Our starting design is a helical minibinder of 69 residues, modelled against cofilin-2, an actin-binding protein.

The target's sequence is: MASGVTVNDEVIRVFNDMKVRKSSTQDEVKKRKKAVLFCLSEDRKKIIVEEGKQILVGDIGETVDDPYACFVKLLPLNDCRYGLYDATYETKESKKEDLVFIFWAPESAPLKSKMIYASSKDAIKKKFTGIKHEWQVNGLDDIQDRTTLAEKLGGNVVVSLEGKPL

The binder begins as: SLYNFSKEELEEIEEMYSYLIGLLKESKSLKEFYEKMRDFKFAVKGSPEILEAVIKMVQKEVKKVAEQQ

This is the structural model for those sequences.
């Protein structure tokens, strides 16, 4: 294959752990990921979990005040990434929680990086069985705008994101 | 036309074209190739003249392969 990129098993395990949300002790819930980034390995042959680029549920209200703002700050301005963000949001009718698959392709990313990430997106997305939301983003002004994420989640019926009114 | 592009722009066009042709050769179907090309267009947008030129070159190659010319 021209891309030749495979998905590391850890990426799949991280997704499944975030999706299933199994009932667990409070300590286990605190270790569950709220957000995580994936990147290409150095040899560009694998999609891997990016070390140190995560937010845990237990961080919220402790070291992380605004998990979405914190997630946006993890994104590099000069390279592509994939991400998973577990969005908590409200409509007038209910509180909801959904995983969002993010393809971050900023304008300043190298052309080779953009090409490899774009062609590899289907390979990782196929491993994310049941994912309902995908968001492809090219710049900070788009991803920083919470109303855009809210639109992806449920359009104009979303009234808050992460406990903050829209 | 390619004549109106700078040296740097021509190098980008060549790199994009070569990459997309590689994807075309490796894709299991034209449907799979066009899905990958849609994602490619999203990721590299920002210079529509360059992207338009590359897409036209790729489309001509797809037609040649389909017509066996």
């Amino acid at each position: 294959m021209a891309s030749g990129v495979t998905v590391n098993d850890e990426v799949i395990r991280v997704f499944n752990d975030m999706k299933v949300r199994k009932s667990s002790t409070q300590d286990e819930v605190k270790k569950r990921k709220k957000a995580v980034l994936f990147c290409l390995s150095e040899d560009r042959k694998k999609i891997i979990v990016e070390e140190g680029k995560q937010i845990l549920v237990g961080d919220i209200g402790e070291t992380v005040d605004d998990p979405y703002a914190c997630f946006v700050k993890l994104l590099p301005l000069n390279d592509c990434r994939y991400g998973l963000y577990d969005a908590t949001y409200e409509t007038k009718e209910s509180k909801k929680e959904d995983l969002v698959f993010i393809f971050w392709a900023p304008e300043s990313a190298p052309l080779k990086s953009k090409m490899i990430y774009a062609s590899s997106k289907d390979a990782i997305k196929k491993k994310f069985t049941g994912i309902k939301h995908e968001w492809q983003v090219n710049g900070l002004d788009d991803i920083q705008d919470r109303t855009t994420l809210a639109e992806k989640l449920g359009g104009n019926v979303v009234v808050s994101l992460e406990g903050k009114p829209l | 036309s390619l004549y109106n592009f700078s040296k740097e722009e021509l190098e980008e066009i060549e790199e994009m074209y070569s990459y997309l042709i590689g994807l075309l050769k490796e894709s299991k179907s034209l449907k799979e190739f066009y899905e990958k090309m849609r994602d490619f267009k999203f990721a590299v947008k920002g210079s529509p003249e360059i992207l338009e030129a590359v897409i036209k070159m790729v489309q001509k190659e797809v037609k040649k392969v389909a017509e066996q010319q």

Nothing here has been tested at the bench: the structures and every effect on binding are a model's predictions.

The binder lays its first two helices against a target helix that runs through Leu111, Met115 and Ser119. From the binder's first helix, Glu12, Glu15 and Met16 gather around the target's Leu111, while Tyr19 rests on its Met115, Ile116 and Ser119. From the second, Asp39 pairs with the target's Lys121, Phe40 covers its Met115, and Ala43 and Val44 meet its Lys114. The binder's Phe42 and Lys45 reach a neighbouring strand and loop, at the target's Gln136 to Asn138. We compare each candidate with the incumbent, the best design so far.

We begin with the binder's Phe42 to Lys, which probably leaves it holding the target less tightly. In the second helix, the phenylalanine lies along the target's Gln136, Val137 and Asn138, and its backbone hydrogen-bonds to Asn138. With lysine, the model cannot place the binder reliably. A flexible, charged chain is presumably a poor substitute for a flat ring here.

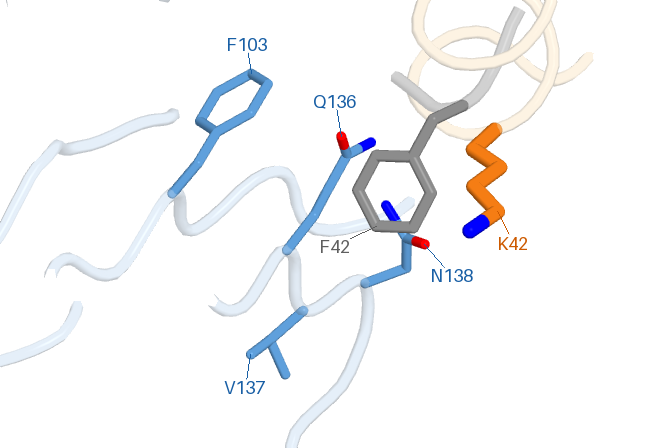
Phe42 to Lys beside the target's Phe103 and Gln136 to Asn138, with the old side chain gray, the new one orange and target residues blue. In every panel, a dashed line is a polar contact in that particular model; the discussion ignores those that don't recur across predictions.

Next we pair Tyr19 to Phe with Ala43 to Ser. For this binder, the combination is predicted to hinder binding. Tyr19 hydrogen-bonds to the target's Ser119 and Met115 backbone, and Ala43 tucks against the target's Phe103 and Lys114. One mutation removes a hydroxyl and the other adds one, but with no trustworthy pose we cannot yet apportion blame.

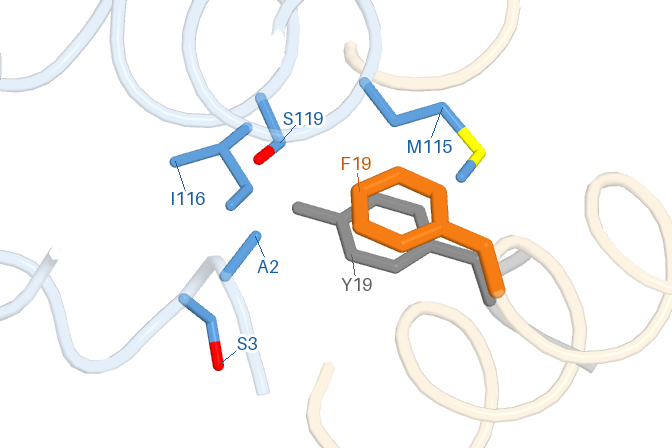
Tyr19 to Phe, near the target's Met115, Ile116 and Ser119.

Now take Tyr19 to Phe alone. The computed verdict: a greatly improved binder, and our new incumbent. The hydrogen bonds go, yet the ring still sits on the target's Met115, Ile116 and Ser119. Perhaps those bonds never repaid the cost of stripping water from the hydroxyl. The result also points to Ser43 as the liability in the previous candidate.

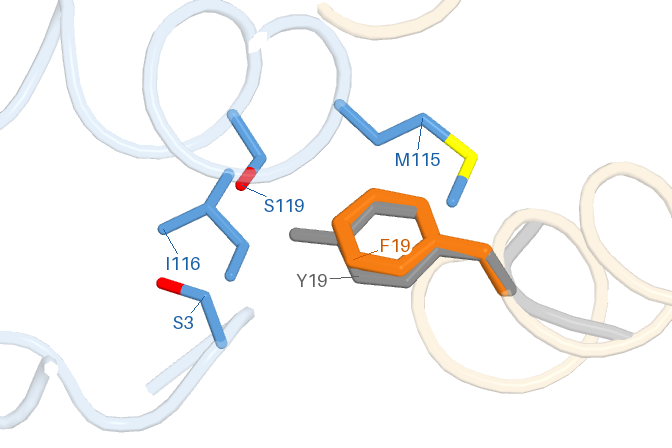
Tyr19 to Phe, with the target's Ser3, Met115, Ile116 and Ser119.

Phe42 to Leu makes predicted binding much weaker. In the incumbent, the ring touches the target's Phe103 as well as Gln136 to Asn138. Leucine keeps none of that packing, offering only a backbone hydrogen bond to Gln136, and the binder's Ala43 slips off the target's Lys114. Being hydrophobic is apparently not enough at this position.

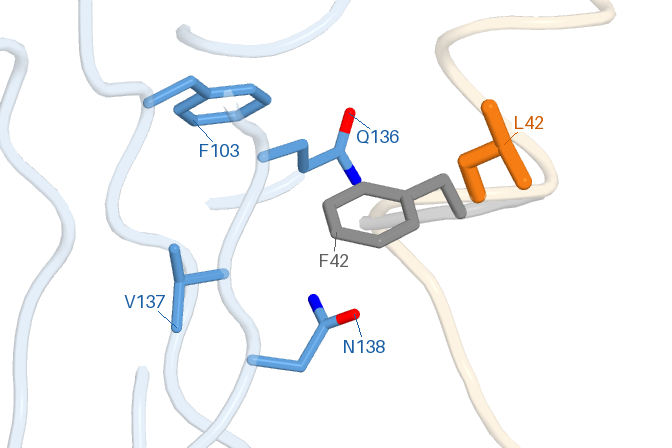
Phe42 to Leu, facing the target's Phe103, Gln136, Val137 and Asn138.

What about Leu23 to Val together with Phe42 to Tyr? It would seem from the model that they leave affinity far lower. Leu23, in the binder's first helix, leans on the target's Ser119, and valine is shorter and less suited to helices. Tyrosine adds a polar tip to the ring at 42. No dependable pose emerges, and either mutation could be responsible.

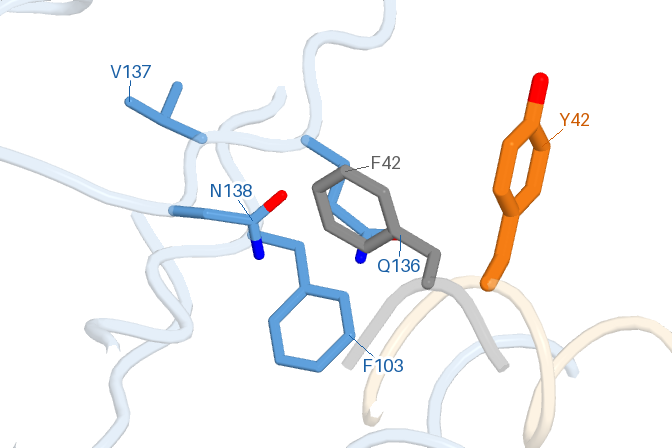
Phe42 to Tyr, by the target's Phe103 and Gln136 to Asn138.

Grafting Phe42 to Tyr and Glu67 to Asp onto the incumbent is expected to loosen its grip considerably. Position 67, in the third helix, makes no lasting contact with the target as either residue. Tyr42 only grazes the target's Gln136 and Asn138, giving up Phe103 and Val137. That makes the hydroxyl the likelier culprit, although we have not seen it alone.

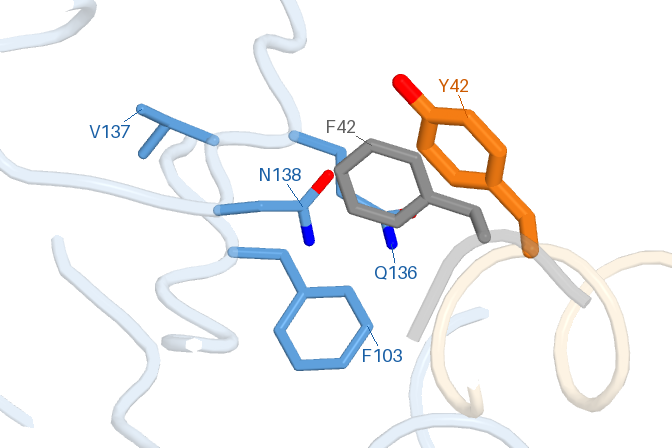
Phe42 to Tyr, with the target's Phe103, Gln136, Val137 and Asn138.

Ser27 to Asn probably leaves the binder attached more tightly, and we carry it forward. This residue sits in the loop between the binder's first two helices, and neither version holds on to the target. The contacts do not explain the gain.

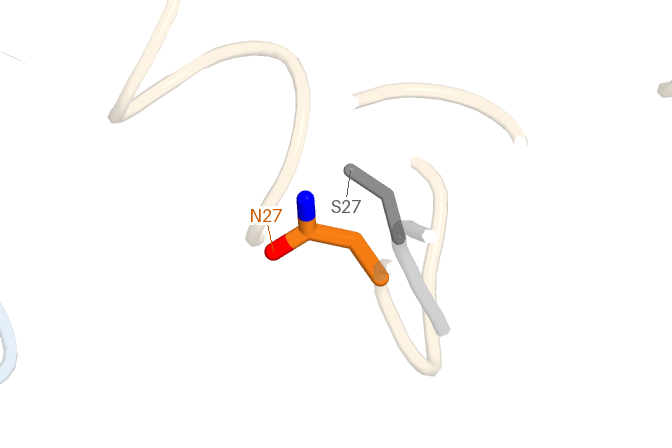
Ser27 to Asn, with no target residue near enough to draw.

For this binder, Glu35 to Lys is computed to be roughly neutral, so the incumbent stays. Glu35, in the second helix, lies near the target's Asp122, another negative charge. Lysine removes that repulsion but finds no stable partner, and the binder's Glu32 now approaches Asp122 instead. We may simply have traded one unfavorable pairing for another.

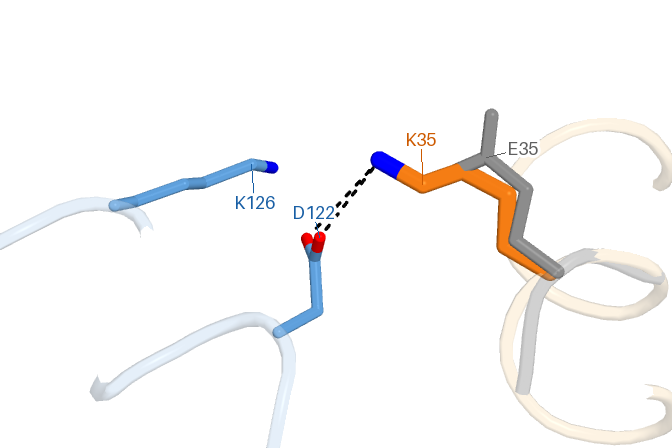
Glu35 to Lys, with the target's Asp122 and Lys126.

Consider Ala43 to Gly with Lys45 to Glu. The predicted verdict: a badly impaired binder. Glycine removes the methyl that meets the target's Phe103 and Lys114, and it tends to destabilize helices. Glutamate reverses the charge of a loop residue that hydrogen-bonds to the target's Asn138. The model settles on no convincing arrangement, so both remain suspects.

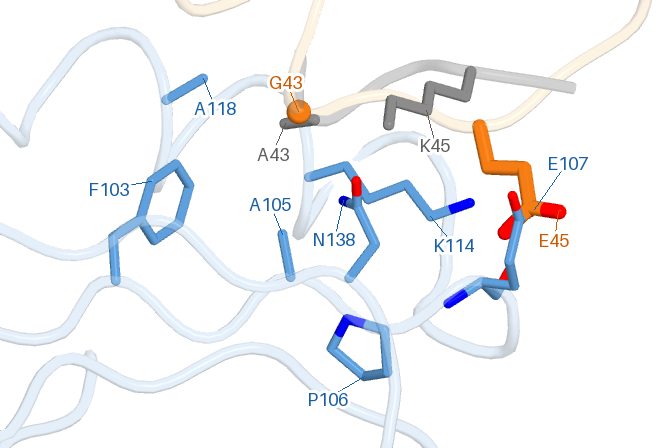
Ala43 to Gly and Lys45 to Glu, laid onto the earlier design's pose, near the target's Phe103, Glu107, Lys114 and Asn138.

Glu35 to Asn plus Ala43 to Val makes modelled binding much weaker. Asn35 just brushes the target's Asp122. Val43 actually touches more than alanine does, adding the target's Ala105 and Ala118. But the binder's Phe42 loses the target's Phe103 and Val137, along with its backbone bond to Asn138. The branched valine plausibly gains its contacts at its neighbour's expense.

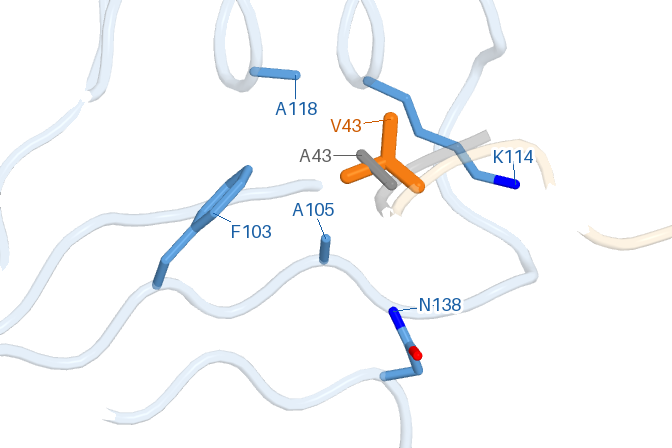
Ala43 to Val, among the target's Phe103, Ala105, Lys114, Ala118 and Asn138.

With Asp39 to Asn, it would seem that predicted affinity ends up lower. Both side chains rest against the target's Ala118 and Lys121, but the neutral amide exchanges the salt bridge with Lys121 for a hydrogen bond to the target's Asp122. In this setting, that looks like a poor trade.

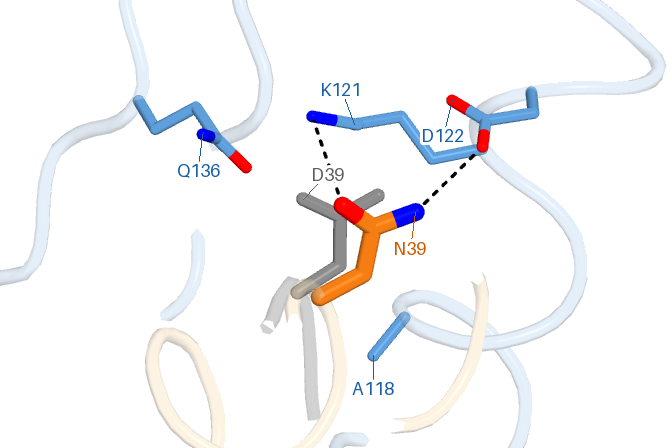
Asp39 to Asn, beside the target's Ala118, Lys121, Asp122 and Gln136.

Grafting Asp39 to Tyr and Ala43 to Trp onto the incumbent sharply loosens its computed grip. The pair gives up the salt bridge to the target's Lys121 and puts large rings on successive turns of the second helix, where short side chains meet the target. Crowding is a reasonable guess, but we have no credible pose to check it against.

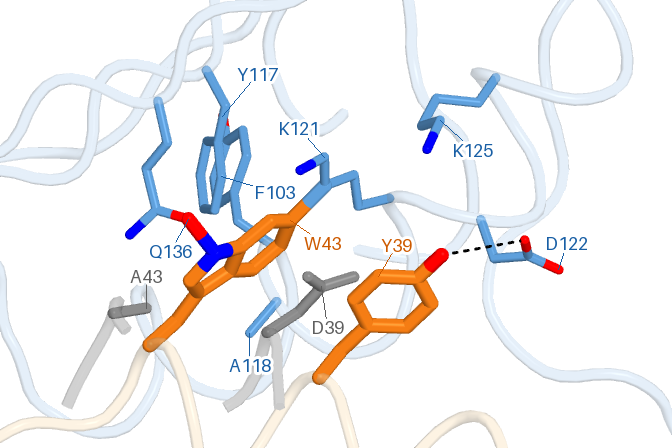
Ala43 to Trp and Asp39 to Tyr, with target residues including Phe103, Tyr117, Ala118 and Lys121.

Then come Lys36 to Ile and Val44 to Phe, both in the second helix. Probably they leave the binder holding on more tightly, and this candidate becomes the incumbent. Ile36 settles onto the target's Ser119, which lysine hardly reached. Phe44 keeps the target's Leu111 and Lys114 and extends to Met115. The binder's Asp39 gains a hydrogen bond to the target's Gln136, while its first helix sheds some contacts, including Leu23 with the target's Ser119. Better hydrophobic coverage may explain the gain, though neither mutation can claim it alone.

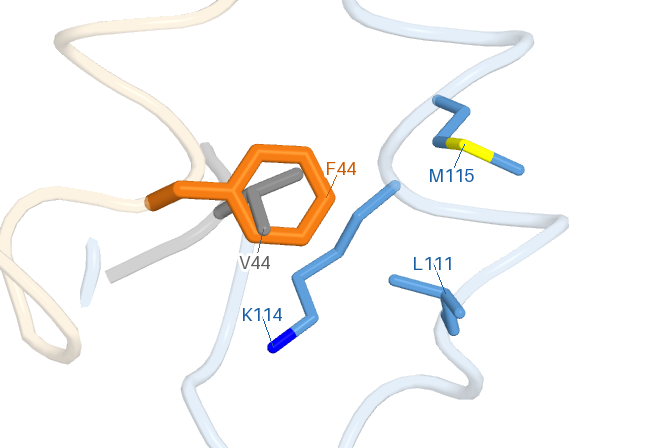
Val44 to Phe, against the target's Leu111, Lys114 and Met115.

For this binder, Ala43 to Gln is predicted to hinder binding severely. In the new incumbent, alanine only skims the target's Ala105, Lys114, Ala118 and Asn138. With glutamine, the placement becomes uncertain. Light contact evidently need not mean there is room for a long, polar side chain.

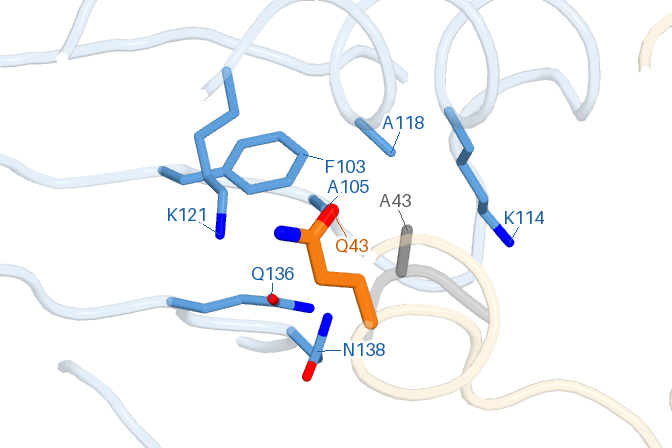
Ala43 to Gln, surrounded by target residues including Phe103, Ala105, Lys114, Ala118 and Asn138.

Here is Ala43 to Ser on its own. The model's verdict: a much poorer binder. Serine makes only glancing contact with the target's Phe103, Ala118 and Gln136, and the binder's Asp39 loses both Ala118 and its hydrogen bond to Gln136. Even a small hydroxyl seems to unsettle this largely nonpolar spot.

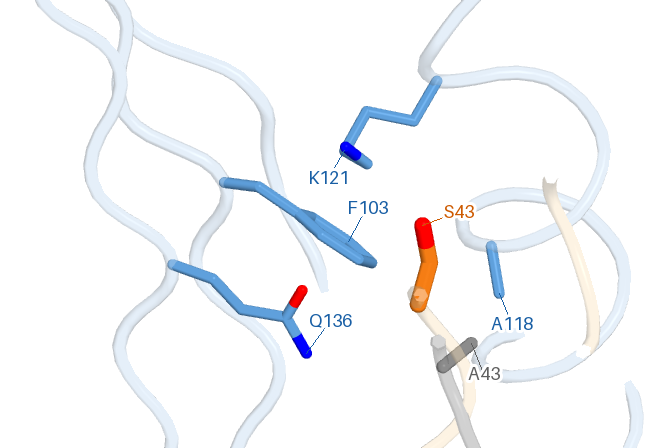
Ala43 to Ser, with the old binder laid onto the new pose, near the target's Phe103, Ala118, Lys121 and Gln136.

Glu12 to Val with Asp39 to Asn makes predicted binding stronger, and we keep both. Val12 meets the target's Leu111 as glutamate did, but without a charge. Asn39 gives up the target's Lys121 and Gln136, escapes repulsion from its Asp122 and Glu134, and hydrogen-bonds to its Asp122 and Ala118 backbone. The binder's Glu32 also gains a salt bridge with the target's Lys126, and its Phe40 reaches the target's Ala118. Asn39 fared worse alone in an earlier incumbent, so either Val12 outweighs it or the changed surroundings suit it better.

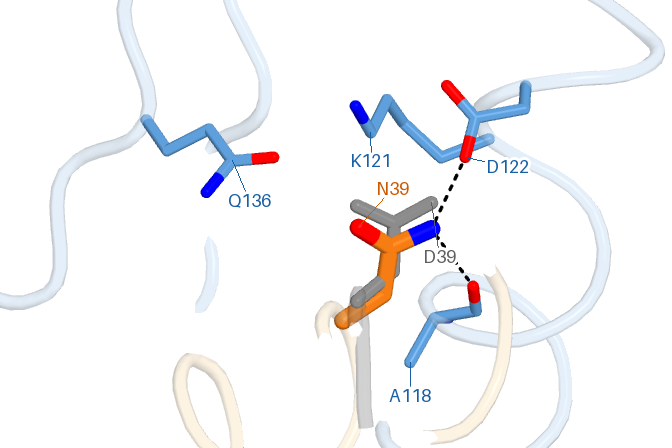
Asp39 to Asn, with the target's Ala118, Lys121, Asp122 and Gln136.

Take Phe40 to Met with Phe42 to Leu. It would seem that they leave modelled affinity far lower. Met40 touches the target's Ser119 in place of Met115 and Ala118. Leu42 retains Gln136 and makes a backbone bond to Asn138, but abandons the target's Phe103, Ala105 and Val137. The binder's Phe19 also loses the target's Ile116, and the Glu32 salt bridge breaks. Leu42 was already costly alone, so the share due to Met40 is unclear.

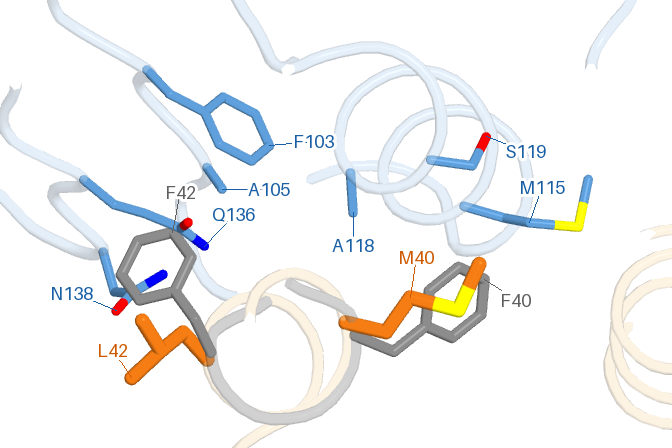
Phe42 to Leu and Phe40 to Met, with target residues including Phe103, Ala105, Met115, Ala118 and Gln136.

The best design overall therefore carries Glu12 to Val, Tyr19 to Phe, Ser27 to Asn, Lys36 to Ile, Asp39 to Asn and Val44 to Phe. It is predicted to bind far better than the starting design, and the model is confident of its interface.

Its sequence is: SLYNFSKEELEVIEEMYSFLIGLLKENKSLKEFYEIMRNFKFAFKGSPEILEAVIKMVQKEVKKVAEQQ

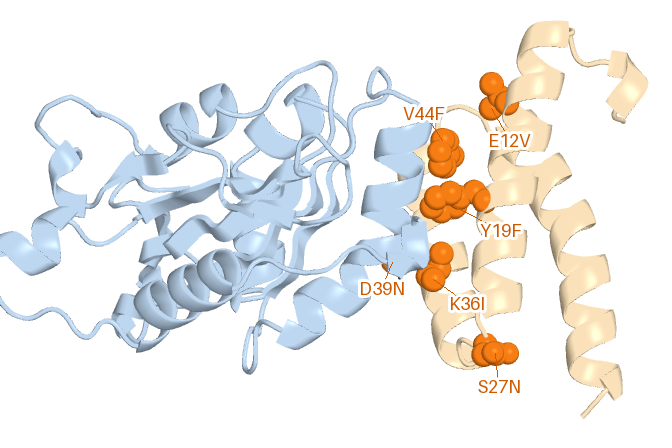
The whole final complex, with the target pale blue, the binder pale orange and side chains that differ from the start as orange spheres.

So what does cofilin-2 want from a binder? The predictions favor hydrophobic cover along the target's helix from Leu111 to Ser119, supplied by the binder's Met16, Phe19, Phe40 and Phe44, with Val12 and Ile36 at the ends. At 19, phenylalanine is preferred to tyrosine despite the lost hydrogen bonds. At 42, they favor phenylalanine spanning the target's Phe103 and Gln136 to Asn138, and at 43, alanine.

Around that core, the binder's polar residues find partners: Glu32 with the target's Lys126, Arg38 and Asn39 with its Asp122, and Lys45 with its Asn138. The choice at 39 may depend on the rest of the design, and the loop favors Asn27 for reasons we cannot see. Above all, the predictions argue against replacing the plain ring at 42, and against adding bulk or polarity at 43.